# Side-chain changes in a minibinder against a DUF6759 protein

We start with a 64-residue helical minibinder that rests its second and third helices against a DUF6759 domain-containing protein from Chryseobacterium.

Target: MRKLLTCFGIILLLGHCNTTHNNYPTASSSTSDKEYHEVMKTYKFETAEVLNYLLNDVSPENPKTAITIENTSRCNIVITVSGGNSYYKKIPIAVGKIGSVMIPKNQTYRLSGMVCKSSYQTSKYITNAYSVKLSD

Starting design: SEVMKYVARIMKPANRGDYRGFKNAYSTSKSEAYERFSPDEAEEVVAFLELLTLKNVLKILANQ

Structure prediction before any mutation:
């Protein structure tokens, strides 16, 4: 891991991807961290699809857009995105990472979950790419 | 390391504001990583490129 990043100290996203696992984990909330690990067992990341959308296909004709959620807290978190047409997804987001999903446009979505020990909830009518940064 | 040299090469056009050149480099970078590196290293390259690209794009959108 560290050797795969440069030797000049630019490590570290890793600290994560895998050793993240288990690695610097937070120590601050075991319940959120347990949910994070349970969701991670089956979660399929949509990062590549979101990047393709943001780089190539933000046209009005595209029926979908993206939500991105940056986790600047010290805990691994799970954010639930729910909305119209029975859209429902739990997004596991490790410390320092960005969760991202493609969603149908022009609907109201609720984002909710625990950020460390704090409850987080917001509702937003989303017509184009929406970004939020979460901190504790 | 060779992973970081590769990542820096792919990101260089974006860092200088050449987003068309970046899209071209990025579009082939994932398959190329699996040809150049071991599978574990290639997955790390892909994850790092995705995170850096997403951060750059979100920064641009935020500045409009």
């Amino acid at each position: 891991m560290r050797k795969l990043l440069t030797c000049f100290g630019i490590i570290l996203l890793l600290g994560h991807c895998n050793t993240t696992h288990n690695n610097y984990p937070t120590a601050s909330s075991s319940t959120s961290d347990k949910e994070y690990h349970e969701v991670m067992k089956t979660y399929k990341f949509e990062t590549a699809e979101v990047l393709n959308y943001l780089l190539n296909d933000v046209s009005p004709e595209n029926p979908k857009t993206a939500i991105t959620i940056e986790n600047t807290s010290r805990c691994n978190i799970v954010i639930t995105v729910s909305g119209g047409n029975s859209y429902y997804k739990k997004i596991p987001i490790a410390v320092g990472k960005i969760g991202s999903v493609m969603i149908p446009k022009n609907q109201t979505y609720r984002l909710s979950g625990m950020v460390c020990k704090s409850s987080y909830q917001t509702s937003k009518y989303i017509t184009n790419a929406y970004s939020v940064k979460l901190s504790d | 390391s060779e992973v970081m040299k590769y990542v820096a090469r792919i990101m260089k056009p974006a860092n200088r504001g050449d987003y068309r050149g970046f899209k071209n480099a990025y579009s082939t970078s994932k398959s190329e990583a699996y040809e150049r590196f071991s599978p574990d290293e290639a997955e790390e390259v892909v994850a790092f490129l995705e995170l850096l690209t997403l951060k750059n794009v979100l920064k641009i959108l935020a500045n409009q």

Binder residues K23, Y26, E50, T53, L54 and V57 cover a helical patch formed by target T47, L51, L54 and L55. Alongside, binder L51, L54 and K55 meet a strand at target I98, and binder L58 lies against target T68. Every structure and every verdict on binding here is computed, and none has been checked by experiment. Each variant is made from the best design so far, the incumbent, and compared with it.

1. We begin with T53F+L54H in the binder's third helix. Both original residues touch target L51, and the leucine also reaches target I98. The result is a predicted loss, with no reliable pose. Crowding or polarity on a greasy surface could be responsible, but the pair doesn't separate them.

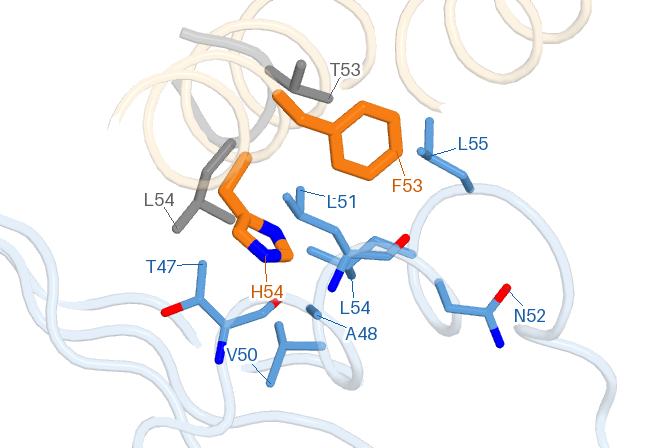
T53F+L54H overlaid on the earlier pose near target T47, L51 and L55, with old side chains gray, new ones orange and target residues blue. Throughout, dashed lines are the polar contacts of just the one model drawn; the discussion ignores those that don't recur across predictions.

2. S1F changes the binder's first residue, which only grazes target K3. Predicted affinity decreases. The binder cannot be placed with confidence, and so faint a contact doesn't explain why.

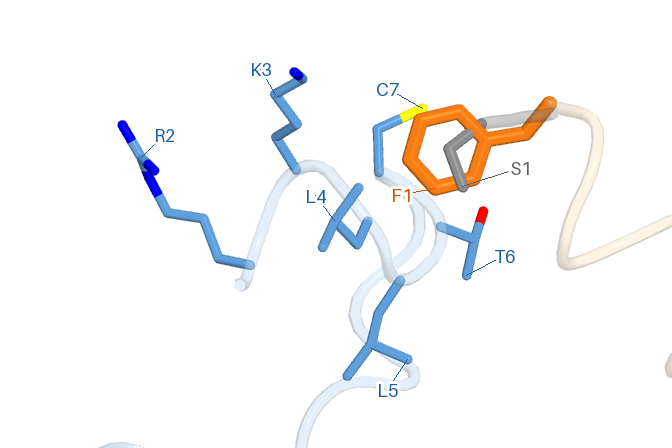
S1F overlaid on the earlier pose, near target K3, L4 and L5.

3. T53W puts tryptophan where threonine rests on target L51. The modelled interface deteriorates, and the pose becomes uncertain. This spot may have too little room for an aromatic ring.

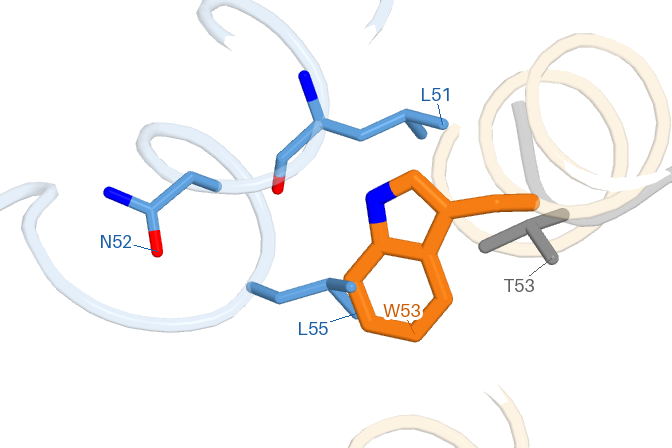
T53W overlaid on the earlier pose, beside target L51, N52 and L55.

4. E44L replaces a third-helix glutamate that brushes target L5. We get a predicted loss. No dependable pose emerges to show whether the two leucines meet.

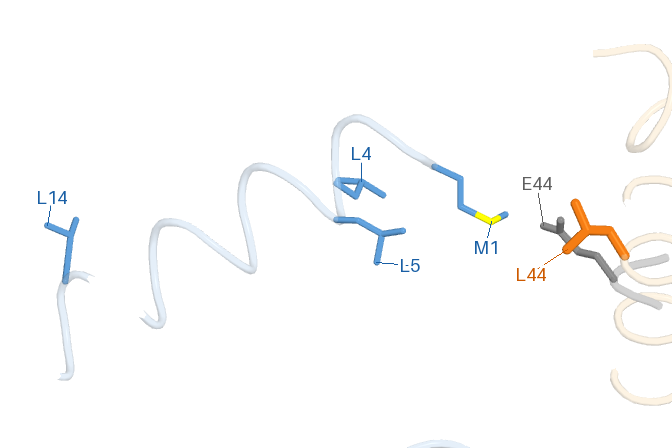
E44L with target M1, L4, L5 and L14.

5. In the second helix, Y26K exchanges a tyrosine lying against target L55 for lysine. Predicted affinity decreases, and the placement is unresolved. A broad ring probably covers that leucine better than a flexible, charged chain does.

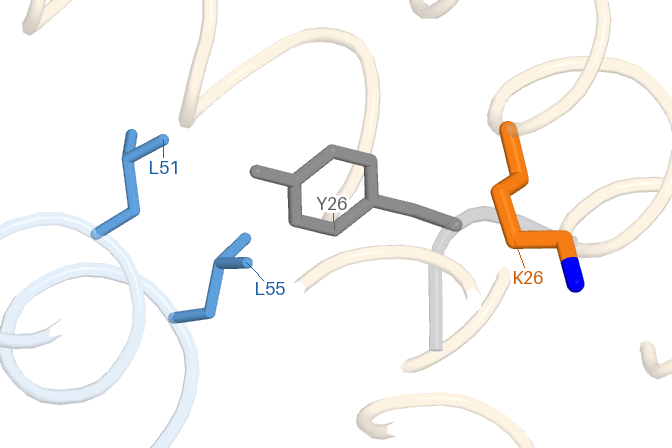
Y26K beside target L51 and L55.

6. K55N shortens the third-helix residue that leans on target I98. Here the modelled interface deteriorates, leaving no trustworthy pose. Asparagine may lack the nonpolar reach of lysine's hydrocarbon stem.

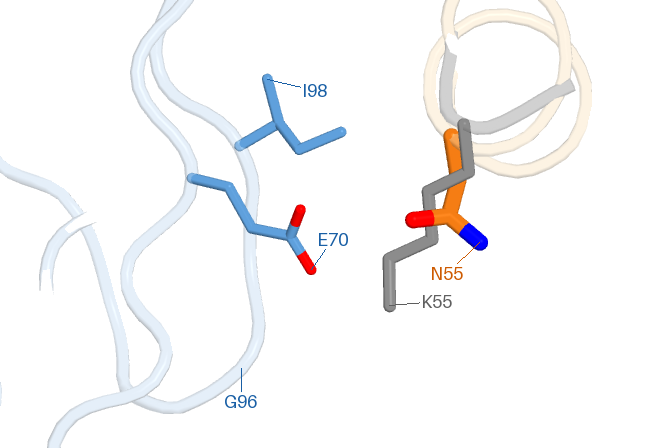
K55N with target E70, G96 and I98.

7. S1E brings a negative charge to the position that skims target K3. This is a predicted loss. Opposite charges could pair in principle, but there is no credible pose to support that.

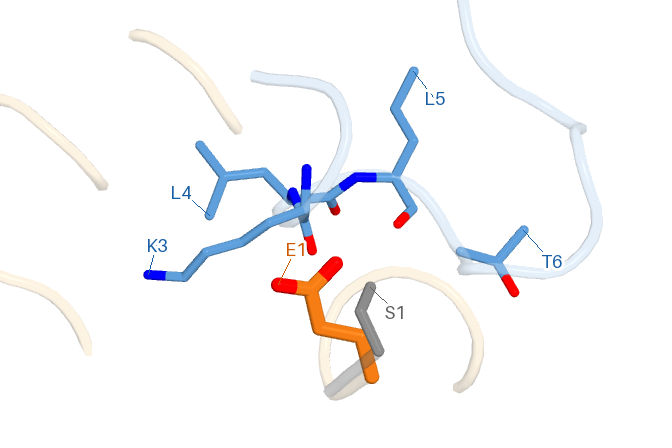
S1E overlaid on the earlier pose, near target K3 and L4.

8. E44I puts isoleucine in place of the glutamate at the edge of target L5. Predicted affinity decreases, and the pose is doubtful. Both hydrophobic replacements fare alike, so the position may prefer a polar residue.

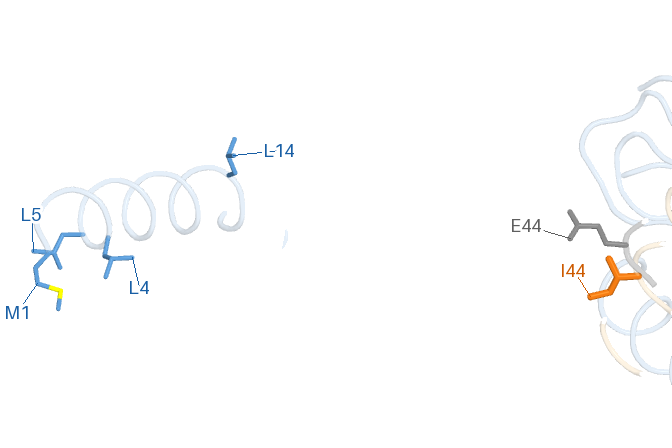
E44I with target L4, L5 and L14.

9. S1W+K55R alters the serine near target K3 and the lysine on target I98. The modelled interface deteriorates, with no settled placement. Arginine keeps the charge, but we can't distinguish its effect from tryptophan's.

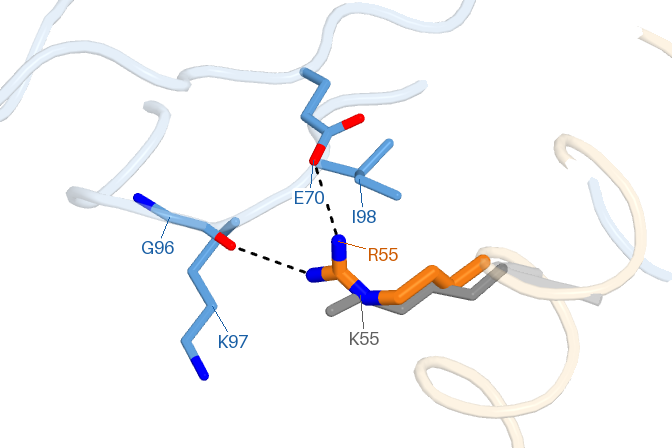
K55R with target E70, K97 and I98.

10. S1V+V3W changes the same serine and a first-helix valine with no steady target contact. Together they give a predicted loss. The pose is unreliable, and the contacts offer no explanation.

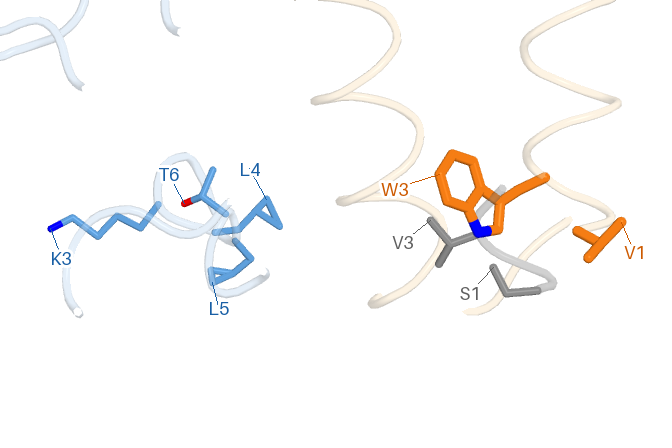
S1V+V3W near target K3, L4, L5 and T6.

11. L54V trims the binder leucine that spans target L51 and I98. Predicted affinity decreases, and no convincing pose remains. Valine is still hydrophobic, but it may be too short to bridge the target's helix and strand.

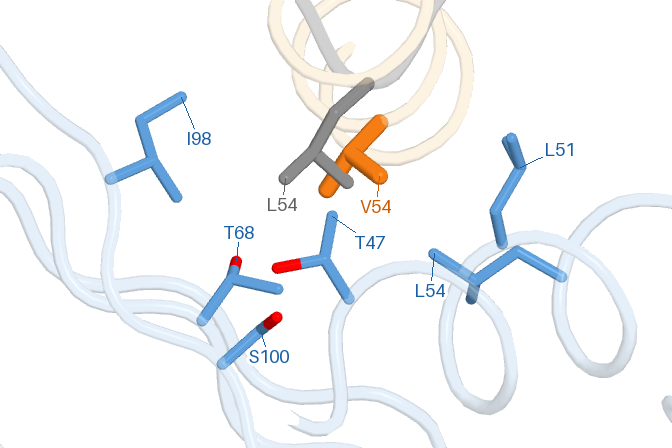
Binder L54V among target T47, L51, L54 and I98.

12. S1Y+M4K replaces the serine grazing target K3 and a first-helix methionine that has no regular partner on the target. The modelled interface deteriorates. With the placement uncertain, the cause is unclear, and the starting design remains the incumbent.

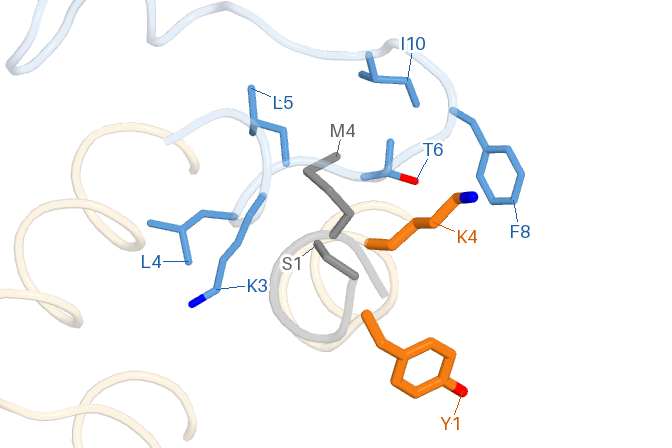
S1Y+M4K overlaid on the earlier pose, near target K3, L5 and F8.

13. F48V shrinks a third-helix residue that makes no lasting contact with the target. This brings a predicted gain, and the variant becomes the incumbent. Valine has no steady contact either, but the pose shifts and binder Y26 now also reaches target L51. The benefit seems indirect, perhaps because removing bulk lets the helices settle differently.

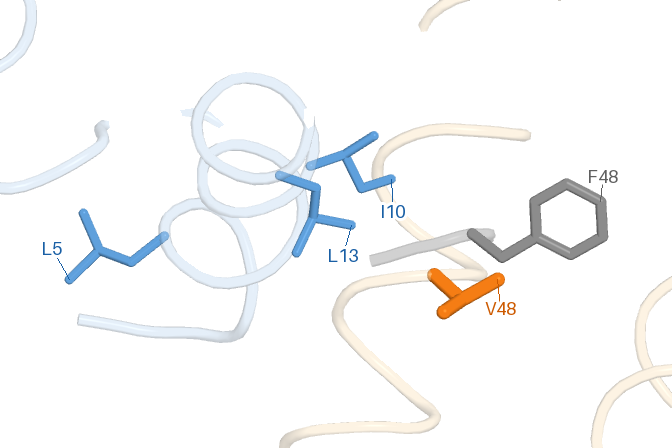
F48V with target L5, I10 and L13.

14. L51Q changes a third-helix leucine that, in the shifted pose, only brushes target K97. Predicted affinity increases greatly, and we carry the mutation forward with F48V. Glutamine lies against target K97 and hydrogen-bonds to the backbone of target I98. The likely reason is that the strand offers a polar backbone group, which an amide can satisfy and leucine's side chain cannot.

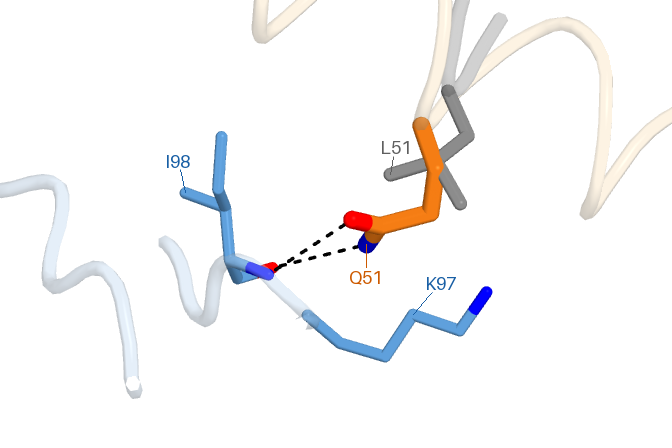
Binder L51Q beside target K97 and I98.

15. A33I+Q51N enlarges a second-helix alanine with no steady target contact and shortens the glutamine at target K97 and I98. The predicted loss is large, so we keep the incumbent. Asparagine retains glutamine's contacts, including the hydrogen bond, but the interface rearranges. Binder F22, L54 and V57 pick up target L55, T47 and L51, respectively, while binder K23 and Y26 lose their hold on target L55. The shorter amide may pull the binder out of position, or isoleucine may disturb its helix packing.

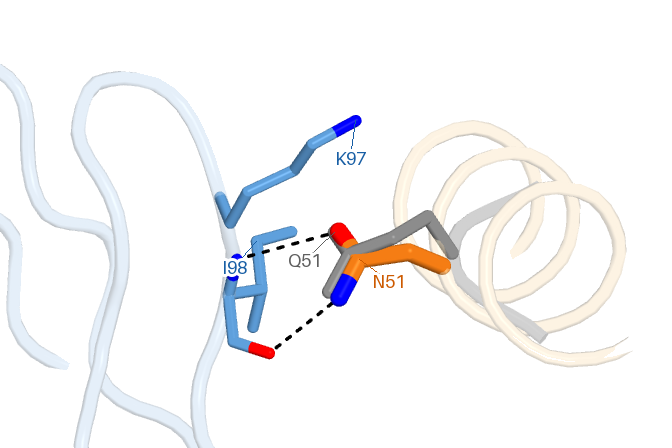
Q51N beside target K97 and I98, with the old binder overlaid on the new pose.

16. F22L+Y34L replaces two aromatics in the second helix. The phenylalanine grazes target L55, and the tyrosine has no consistent target contact. The modelled interface improves, and both mutations join the incumbent. Neither leucine holds the target, but binder Y19 now hydrogen-bonds to the backbone of target L54 and L55. Binder K23 moves its hydrogen bond from the backbone of target L55 to target N56. The helix plausibly seats better, though we can't credit either mutation alone.

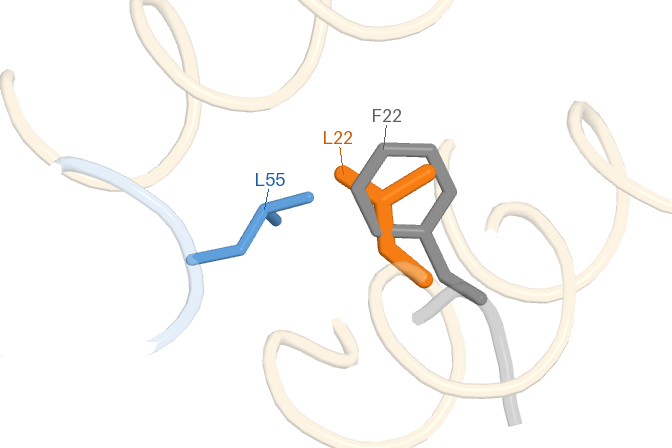
F22L near target L55.

17. K55F replaces a lysine that by now forms a salt bridge with target E70 while leaning on target I98. Predicted affinity is essentially unchanged, and the incumbent stays. The ring lies against both target residues, so its packing may make up for the lost charge pair.

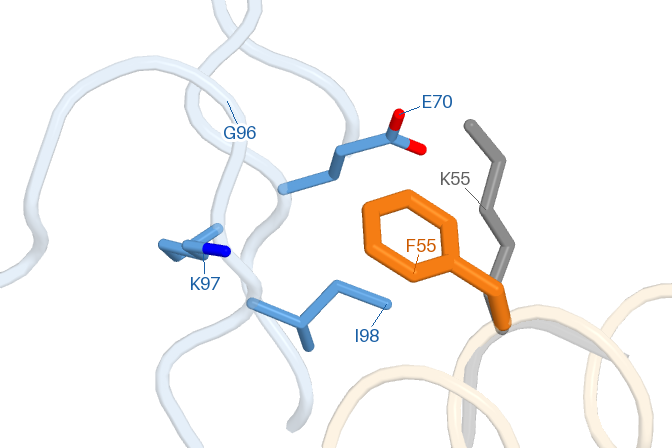
K55F with target E70, K97 and I98.

18. L58H puts histidine where a third-helix leucine rests on target T68. The modelled interface deteriorates sharply. Histidine touches target S131 instead, which suggests that the polar ring cannot reproduce leucine's fit against the threonine.

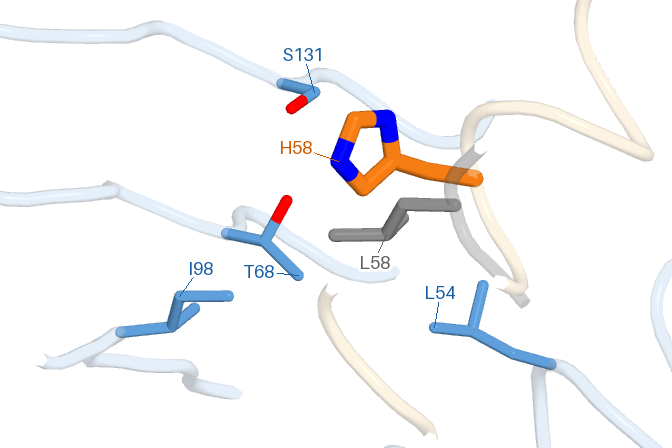
L58H among target L54, T68, I98 and S131.

The best design overall is variant 16, which carries F22L+Y34L+F48V+L51Q. It shows a large predicted gain over the start, and its interface is modelled with confidence.

Final design: SEVMKYVARIMKPANRGDYRGLKNAYSTSKSEALERFSPDEAEEVVAVLEQLTLKNVLKILANQ

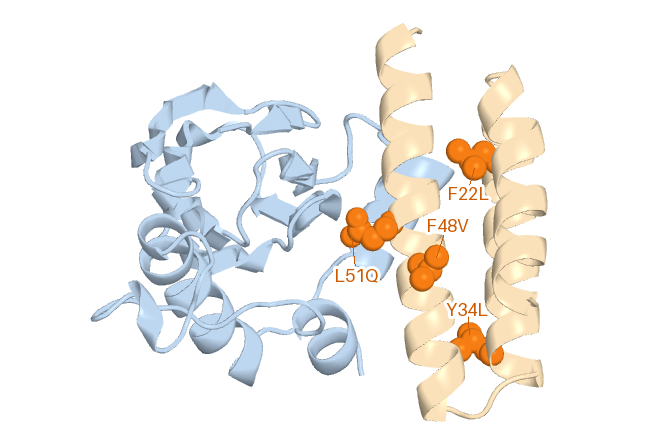
The final complex, with the target pale blue, the binder pale orange and the side chains of F22L+Y34L+F48V+L51Q as orange spheres.

So what does this target want? The predictions favor nonpolar cover over target L51, L54 and L55, supplied largely by binder Y26, T53, L54, V57 and L61. Among the options tried, that means an aromatic at binder position 26, a compact residue at 53 and leucine's reach at 54, with another leucine at 58 against target T68.

Around that patch, the predictions favor hydrogen-bonding side chains. The clearest case is binder Q51 meeting the backbone of target I98, while binder Y19 and K23 engage target L54 through N56. Binder position 55 accepts lysine or phenylalanine, both able to lie on target I98. Away from direct contact, the models prefer valine at binder position 48 and the pair of leucines at 22 and 34.

In the binder, they argue against bulky rings at 53, lysine at 26, valine at 54, asparagine at 55, leucine or isoleucine at 44, and replacing S1, although these verdicts come without reliable poses. They weigh most heavily against L58H and the combination A33I+Q51N.